User: The target is a bacterial coiled coil domain-containing protein.

Target sequence: MNSKDRYMQKMEDKLEEWSAEIDLMAAKAGKVAAGARAEYHEQIAVLRGKQEEARQKLKEAQQSGENAWEDLAAGIDLAWTAMREAVTSARTRFK

Starting binder: SRSLAEKVLDKLAPRIREAPPEPRREHERLRRLHARARTREERLEIYIDALDARDRALRAIEELEEERADRATGRGPGAAGR

Modelled complex:
Amino acid sequence: MNSKDRYMQKMEDKLEEWSAEIDLMAAKAGKVAAGARAEYHEQIAVLRGKQEEARQKLKEAQQSGENAWEDLAAGIDLAWTAMREAVTSARTRFK
Amino acid sequence: SRSLAEKVLDKLAPRIREAPPEPRREHERLRRLHARARTREERLEIYIDALDARDRALRAIEELEEERADRATGRGPGAAGR
Repeated sequence: MNSKDRYMQKMEDKLEEWSAEIDLMAAKAGKVAAGARAEYHEQIAVLRGKQEEARQKLKEAQQSGENAWEDLAAGIDLAWTAMREAVTSARTRFK
Repeated sequence: SRSLAEKVLDKLAPRIREAPPEPRREHERLRRLHARARTREERLEIYIDALDARDRALRAIEELEEERADRATGRGPGAAGR
């Protein structure tokens, strides 16, 4: 397995982890204070949008040549970092 | 320009001191490997490992911060039976 294949597999695994995390957060909306539920659902929608954008970037990297995926990797990492921060922030704000 | 691996390691560097010893040792190990890497493929393999090491380090730091916050508010995991 070359570095591109290892990278793609790792990022796909992380997408699945994020998807499960977002689904879990959505399932816990009933534990959020009633006055904050609308904002909570809005944050869930933001996270799902970020995940879809990340999924599209991975698709572009998969379809790219052996050298082109490296140029995309930094942007993909920025998306993962932003998603991690958004998930962490949402969990802290809506405990 | 800095390699992908170097960028990940550099960005983590300010936070790694907050991590437990194992993530800190892994960070140092990856720095040493990168310093000796001679090929693009070697540096890409280190990059992929650095992503995992970063995620493990950040998770460990977040767990310590959550434990500290829970103790300060009395909502520790022990109250939930763990």

Advisor: All structures and binding effects here are predicted; none are measured.

User: Is the binder's Leu44→Asn variant predicted to bind worse than the starting design?

Advisor: Yes, worse. Leu44, on the binder's third helix, packs against target Ser3, Trp69 and Glu70. Asn hydrogen-bonds to Glu70 but loses Ser3, and binder Leu4 and Tyr47 give up some packing, which may outweigh the gains. The start remains the running best.

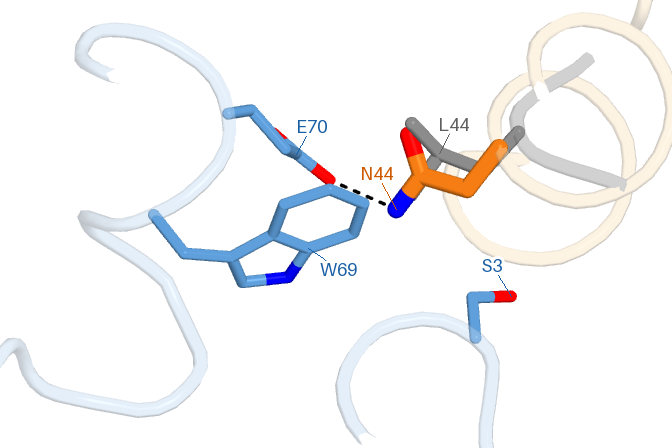
Leu44→Asn near target Ser3, Trp69 and Glu70, with the old side chain gray, the new one orange and target residues blue. Here and below, any dashes link polar atoms that lie close in one sampled model; the text goes by what most predictions agree on, which may be fewer bonds.

User: Might Lys11→Leu, Leu44→Glu and Ile48→Leu together be expected to weaken binding?

Advisor: Yes, greatly, and no reliable pose emerges. Binder Lys11 has no steady contact, but Ile48 lies against target Ser3, Arg6, Tyr7 and Lys10. Reshaping it could spoil that fit, or Glu44 could repel target Glu70.

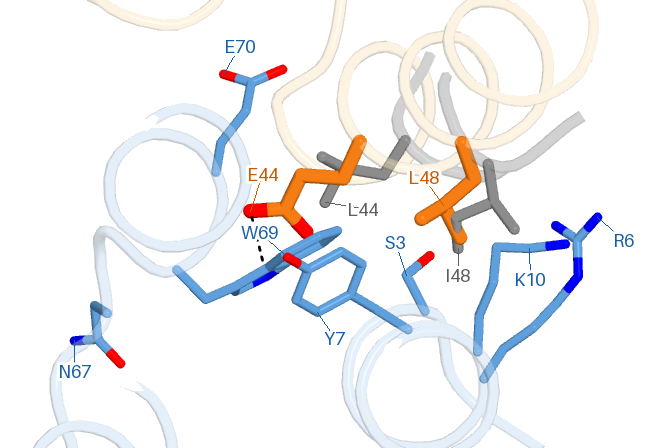
Ile48→Leu and Leu44→Glu near target Arg6, Tyr7, Trp69 and Glu70.

User: True or false: relative to the running best, Arg40→Leu would favor binding.

Advisor: False; it is predicted to disfavor binding strongly. Arg40 hydrogen-bonds to target Asn67 and forms a salt bridge with Glu70. Leucine can do neither, which may be why the model cannot place this binder confidently.

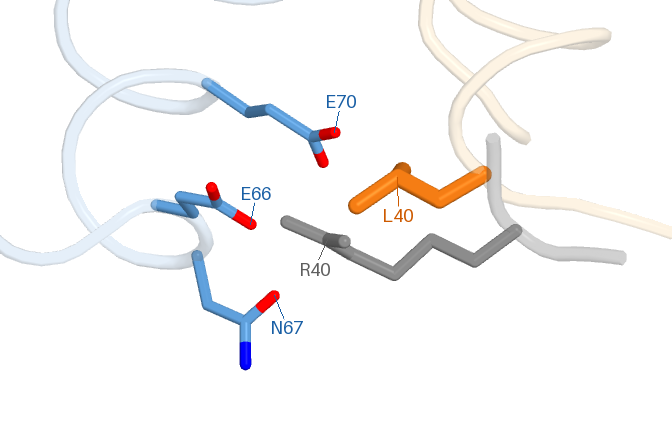
Arg40→Leu near target Asn67 and Glu70.

User: What's the binding verdict on Arg54→Thr?

Advisor: Indifferent: no real change is predicted. The salt bridge to target Asp77 disappears, but binder Tyr47 gains a hydrogen bond to that aspartate, perhaps compensating. The running best keeps Arg54.

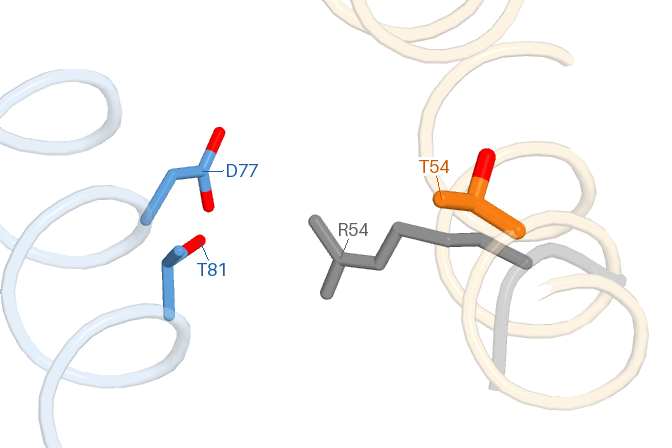
Arg54→Thr near target Asp77 and Thr81.

User: Is the Asp52→Asn variant worse at binding than the running best?

Advisor: Yes, far worse in the prediction, with no dependable pose. Asp52 packs against target Lys10 and pairs with its positive charge. Asparagine is similar in size but neutral, so the charge is probably what matters.

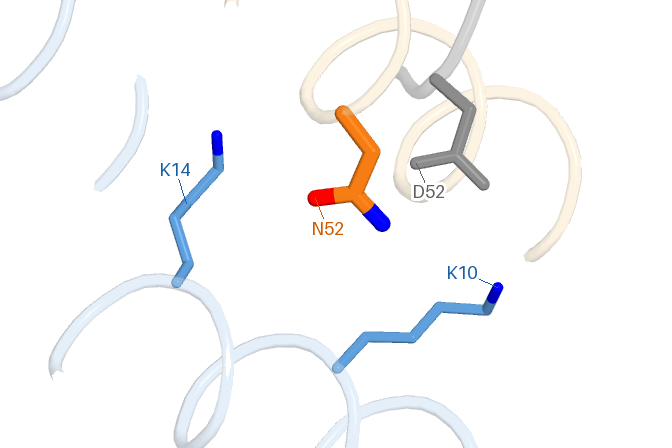
Asp52→Asn near target Lys10 and Lys14.

User: Might the Arg40→Lys variant be expected to bind more poorly?

Advisor: Yes, poorer binding is expected. Lysine keeps the salt bridge to target Glu70 but loses the hydrogen bond to Asn67, and binder Leu4 slips off target Ala73. Lysine's milder penalty compared with leucine suggests that charge helps, while arginine's longer reach and branched tip add something more.

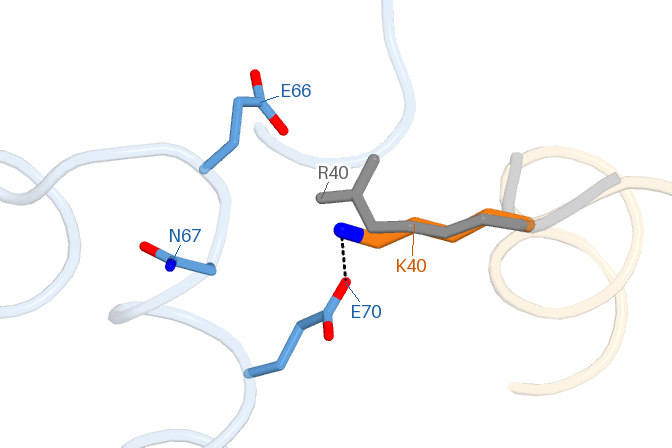
Arg40→Lys near target Asn67 and Glu70.

User: True or false: combining Glu41→Tyr, Leu58→Glu and Glu66→Tyr would favor binding.

Advisor: False; predicted binding falls sharply and the pose becomes uncertain. Binder Glu41 hydrogen-bonds to target Ser3, while Leu58 and Glu66 only graze target Arg84 and Lys95. A bulky ring might crowd Ser3, but no mutation can be singled out.

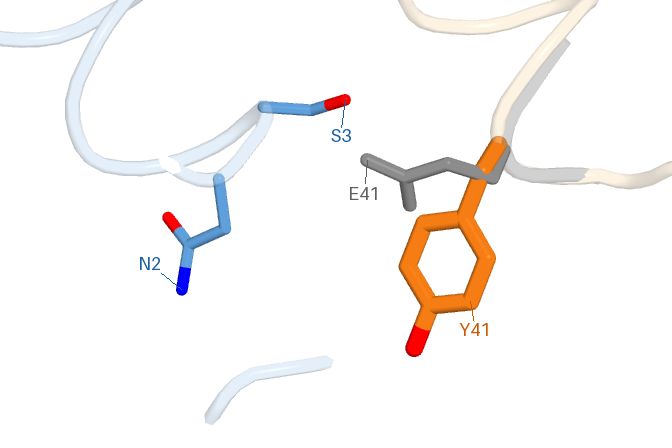
Glu41→Tyr near target Asn2 and Ser3, with the variant laid onto the earlier design's pose.

User: What's the verdict on Ile48→Ser?

Advisor: Unfavorable: much weaker predicted binding, without a credible pose. Small, polar serine probably cannot fill the space isoleucine occupies against target Ser3, the Tyr7 ring and the hydrocarbon stems of Arg6 and Lys10.

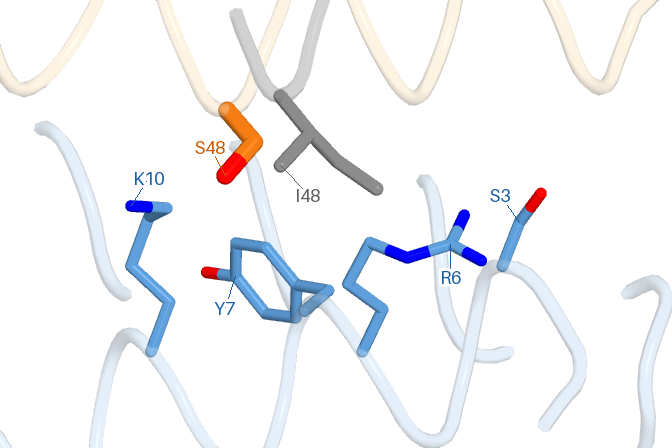
Ile48→Ser near target Ser3, Arg6, Tyr7 and Lys10.

User: Is a variant with Glu41→Ala, Glu45→Arg and Leu51→Gly worse at binding?

Advisor: Yes, it is modelled as far worse, with no settled pose. Both binder glutamates hydrogen-bond to target Ser3, Glu45 also pairs with target Arg6, and Leu51 rests on target Tyr7. Lost hydrogen bonds, repulsion between arginines and a helix-loosening glycine could all contribute.

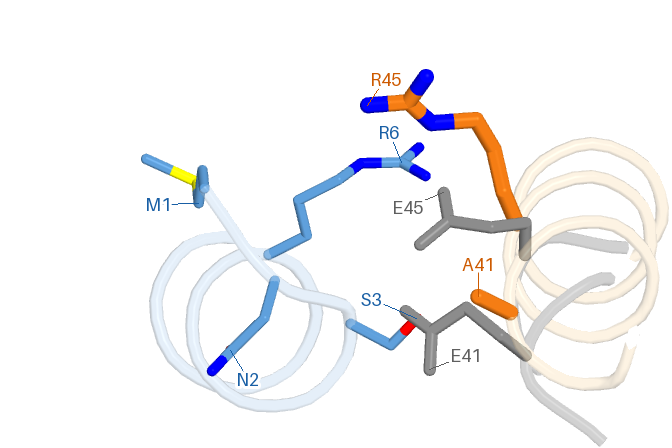
Glu45→Arg and Glu41→Ala near target Ser3 and Arg6, with the variant laid onto the earlier design's pose.

User: Might Glu28→Arg, Leu44→Asn and Arg59→Glu together be expected to weaken binding?

Advisor: No; this variant should bind better, and it becomes the running best. Asn44 again trades packing on target Ser3 for a hydrogen bond to Glu70, but now binder Tyr47 keeps target Tyr7 and adds Trp69. Position 28, on the binder's second helix, has no steady contact either way, while Glu59 newly brushes target Arg84, a compatible charge.

Since Asn44 alone is unfavorable, one or both companion mutations appear to matter, though their sparse contacts don't explain how.

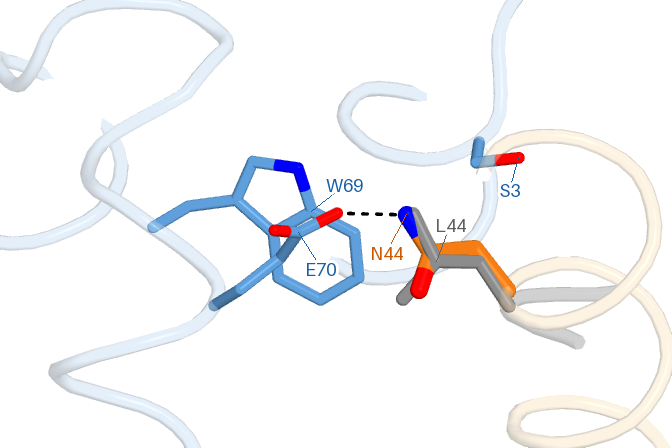
Leu44→Asn near target Ser3, Trp69 and Glu70.

User: True or false: adding Asn44→Asp, Tyr47→Trp and Arg54→Lys to that design would favor binding.

Advisor: False; binding is predicted to suffer badly, and no pose is convincing. Asp44 would bring negative charge to target Glu70. Trp47 may be too large for tyrosine's place against target Tyr7, Trp69 and Ala73, and Lys54 alters the partner of target Asp77. Their effects can't be separated.

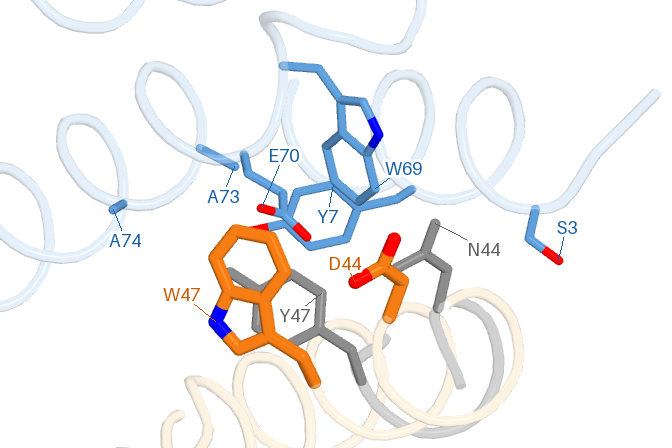
Tyr47→Trp and Asn44→Asp near target Tyr7, Trp69, Glu70 and Ala73.

User: What's the binding verdict on Tyr47→Asp?

Advisor: Unfavorable: far weaker computed binding and no trustworthy pose. The tyrosine ring spans target Tyr7, Trp69 and Ala73. A short, charged side chain likely leaves this hydrophobic patch unfilled.

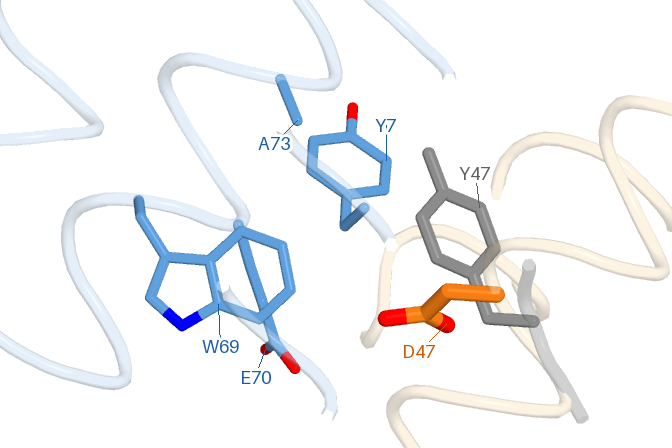
Tyr47→Asp near target Tyr7, Trp69 and Ala73.

User: Is the variant with Leu4→His, Asn44→Ile and Leu58→Gln worse than the running best?

Advisor: Yes, predicted binding is much worse and the placement is uncertain. Binder Leu4, on the first helix, packs on target Glu70 and Ala73, and Leu58 now packs on target Arg84. Both become more polar, while Ile44 cannot offer asparagine's hydrogen bond to Glu70. Any of these could hurt.

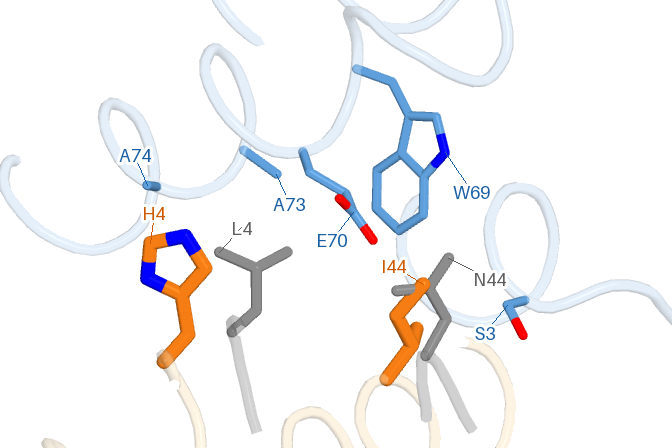
Asn44→Ile and Leu4→His near target Trp69, Glu70 and Ala73.

User: Might the Glu41→Gln variant be expected to bind more poorly?

Advisor: No; binding should be similar. Glutamate's hydrogen bonds to the side chain and backbone of target Ser3 give way to a light touch, while binder Arg40 gains a hydrogen bond to the backbone of target Asn67. The Ser3 bonds seem replaceable, though the running best keeps Glu41.

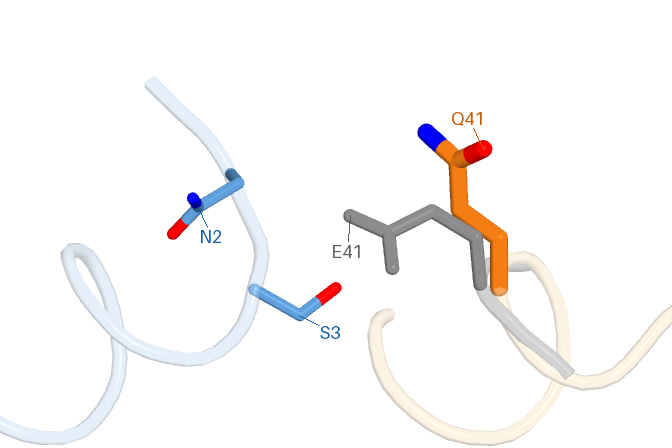
Glu41→Gln near target Asn2 and Ser3.

User: True or false: Leu4→Glu would favor binding.

Advisor: False; it is expected to disfavor binding heavily. Leucine's packing on target Glu70 and Ala73 is gone, and glutamate only skims target Ala74. Binder Tyr47 also loses target Tyr7 and Trp69. Repulsion from Glu70 may be unsettling the neighboring hydrophobic contacts.

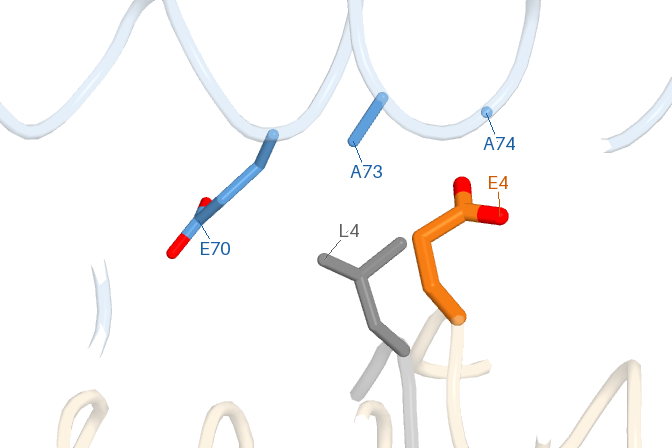
Leu4→Glu near target Glu70, Ala73 and Ala74.

User: What's the verdict on Ala79→Arg?

Advisor: Indifferent: predicted binding is about the same. This position lies in the binder's loop-like tail, where neither residue contacts the target steadily. The mutation is not kept.

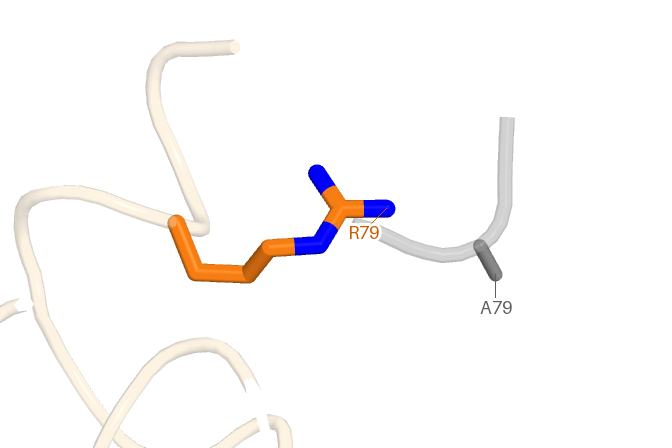
Ala79→Arg, with the old binder laid onto the new pose and no target residue close enough to draw.

User: Is a variant with Leu4→Val, Asn44→Thr and Asp52→Val worse at binding?

Advisor: Yes, far worse by prediction, with no clear pose. Val52 cannot form the salt bridge to target Lys10, a plausible cause given the Asp52→Asn round. Val4 and Thr44 may also fall short of the surface around target Glu70.

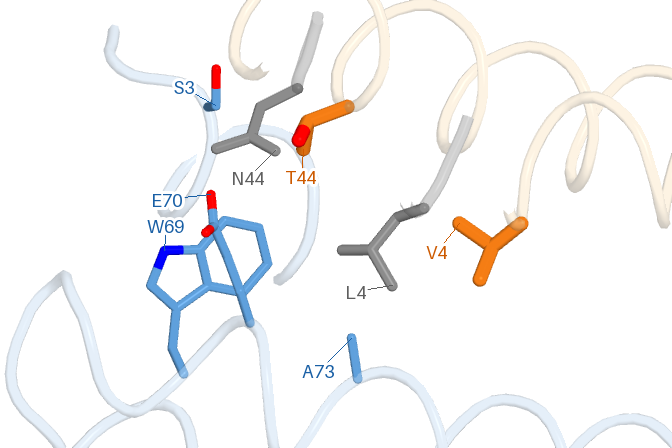
Asn44→Thr and Leu4→Val near target Trp69, Glu70 and Ala73.

User: Might the Glu45→His variant be expected to bind more poorly?

Advisor: No; it should bind better, and it becomes the running best. Glutamate has a hydrogen bond to target Ser3 and a salt bridge to Arg6. Histidine instead packs on target Asn2 and Ser3 and hydrogen-bonds to Arg6, including through its own backbone. Binder Glu41 also gains packing on Ser3. The ring's closer fit plausibly outweighs the lost charge pair, especially as binder Asp49 still pairs with Arg6.

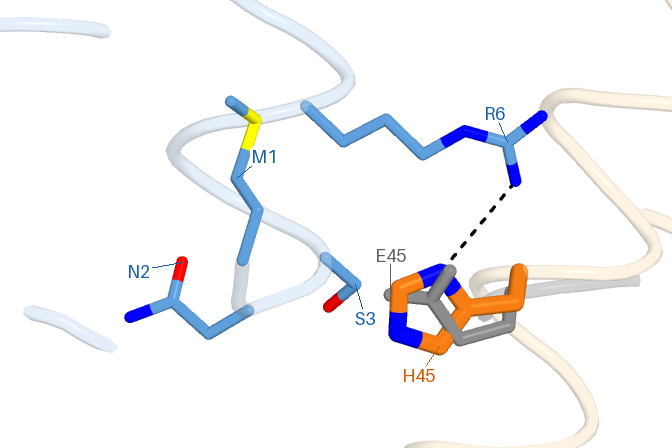
Glu45→His near target Asn2, Ser3 and Arg6.

User: True or false: relative to the running best, Asp49→Trp would favor binding.

Advisor: False; much weaker binding is predicted. The salt bridge to target Arg6 is lost, tryptophan finds no steady partner, and the pose shifts. Binder His45 loses target Asn2 and its backbone bond to Arg6, and binder Leu51 leaves target Tyr7. Asp49 seems to help hold this region in register.

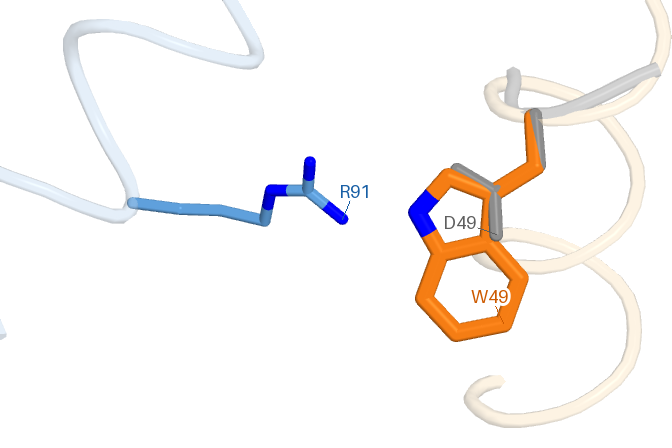
Asp49→Trp near target Arg91, with the old binder laid onto the new pose.

User: Which design is best overall?

Advisor: The one carrying Glu28→Arg, Leu44→Asn, Glu45→His and Arg59→Glu. It is predicted to bind far better than the start, with a confidently modelled interface.

Final binder: SRSLAEKVLDKLAPRIREAPPEPRREHRRLRRLHARARTREERNHIYIDALDARDRALEAIEELEEERADRATGRGPGAAGR

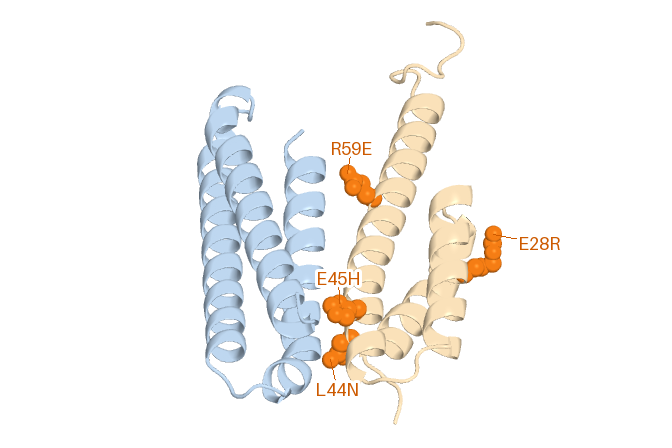
The final complex, with the target pale blue, the binder pale orange and the side chains that differ from the start as orange spheres.

User: What does this target want from a binder?

Advisor: The predictions favor a hydrophobic center bordered by matched charges, mostly on the binder's third helix. Binder Tyr47 and Ile48 supply an aromatic ring and a branched hydrocarbon around target Tyr7, where Leu51 also rests. Binder Leu4 covers target Ala73 beside Glu70.

Around them, the predictions favor arginine at binder position 40 for target Asn67 and Glu70, aspartates at 49 and 52 for target Arg6 and Lys10, and histidine at 45 against the start of the target chain. Asn44 is favored only in company with Arg28 and Glu59. Binder positions 41, 54 and 79 each tolerate the single mutation tried there.

The changes to avoid are small polar residues at binder positions 47 and 48, negative charge facing target Glu70, and loss of the charges at binder positions 40, 49 and 52.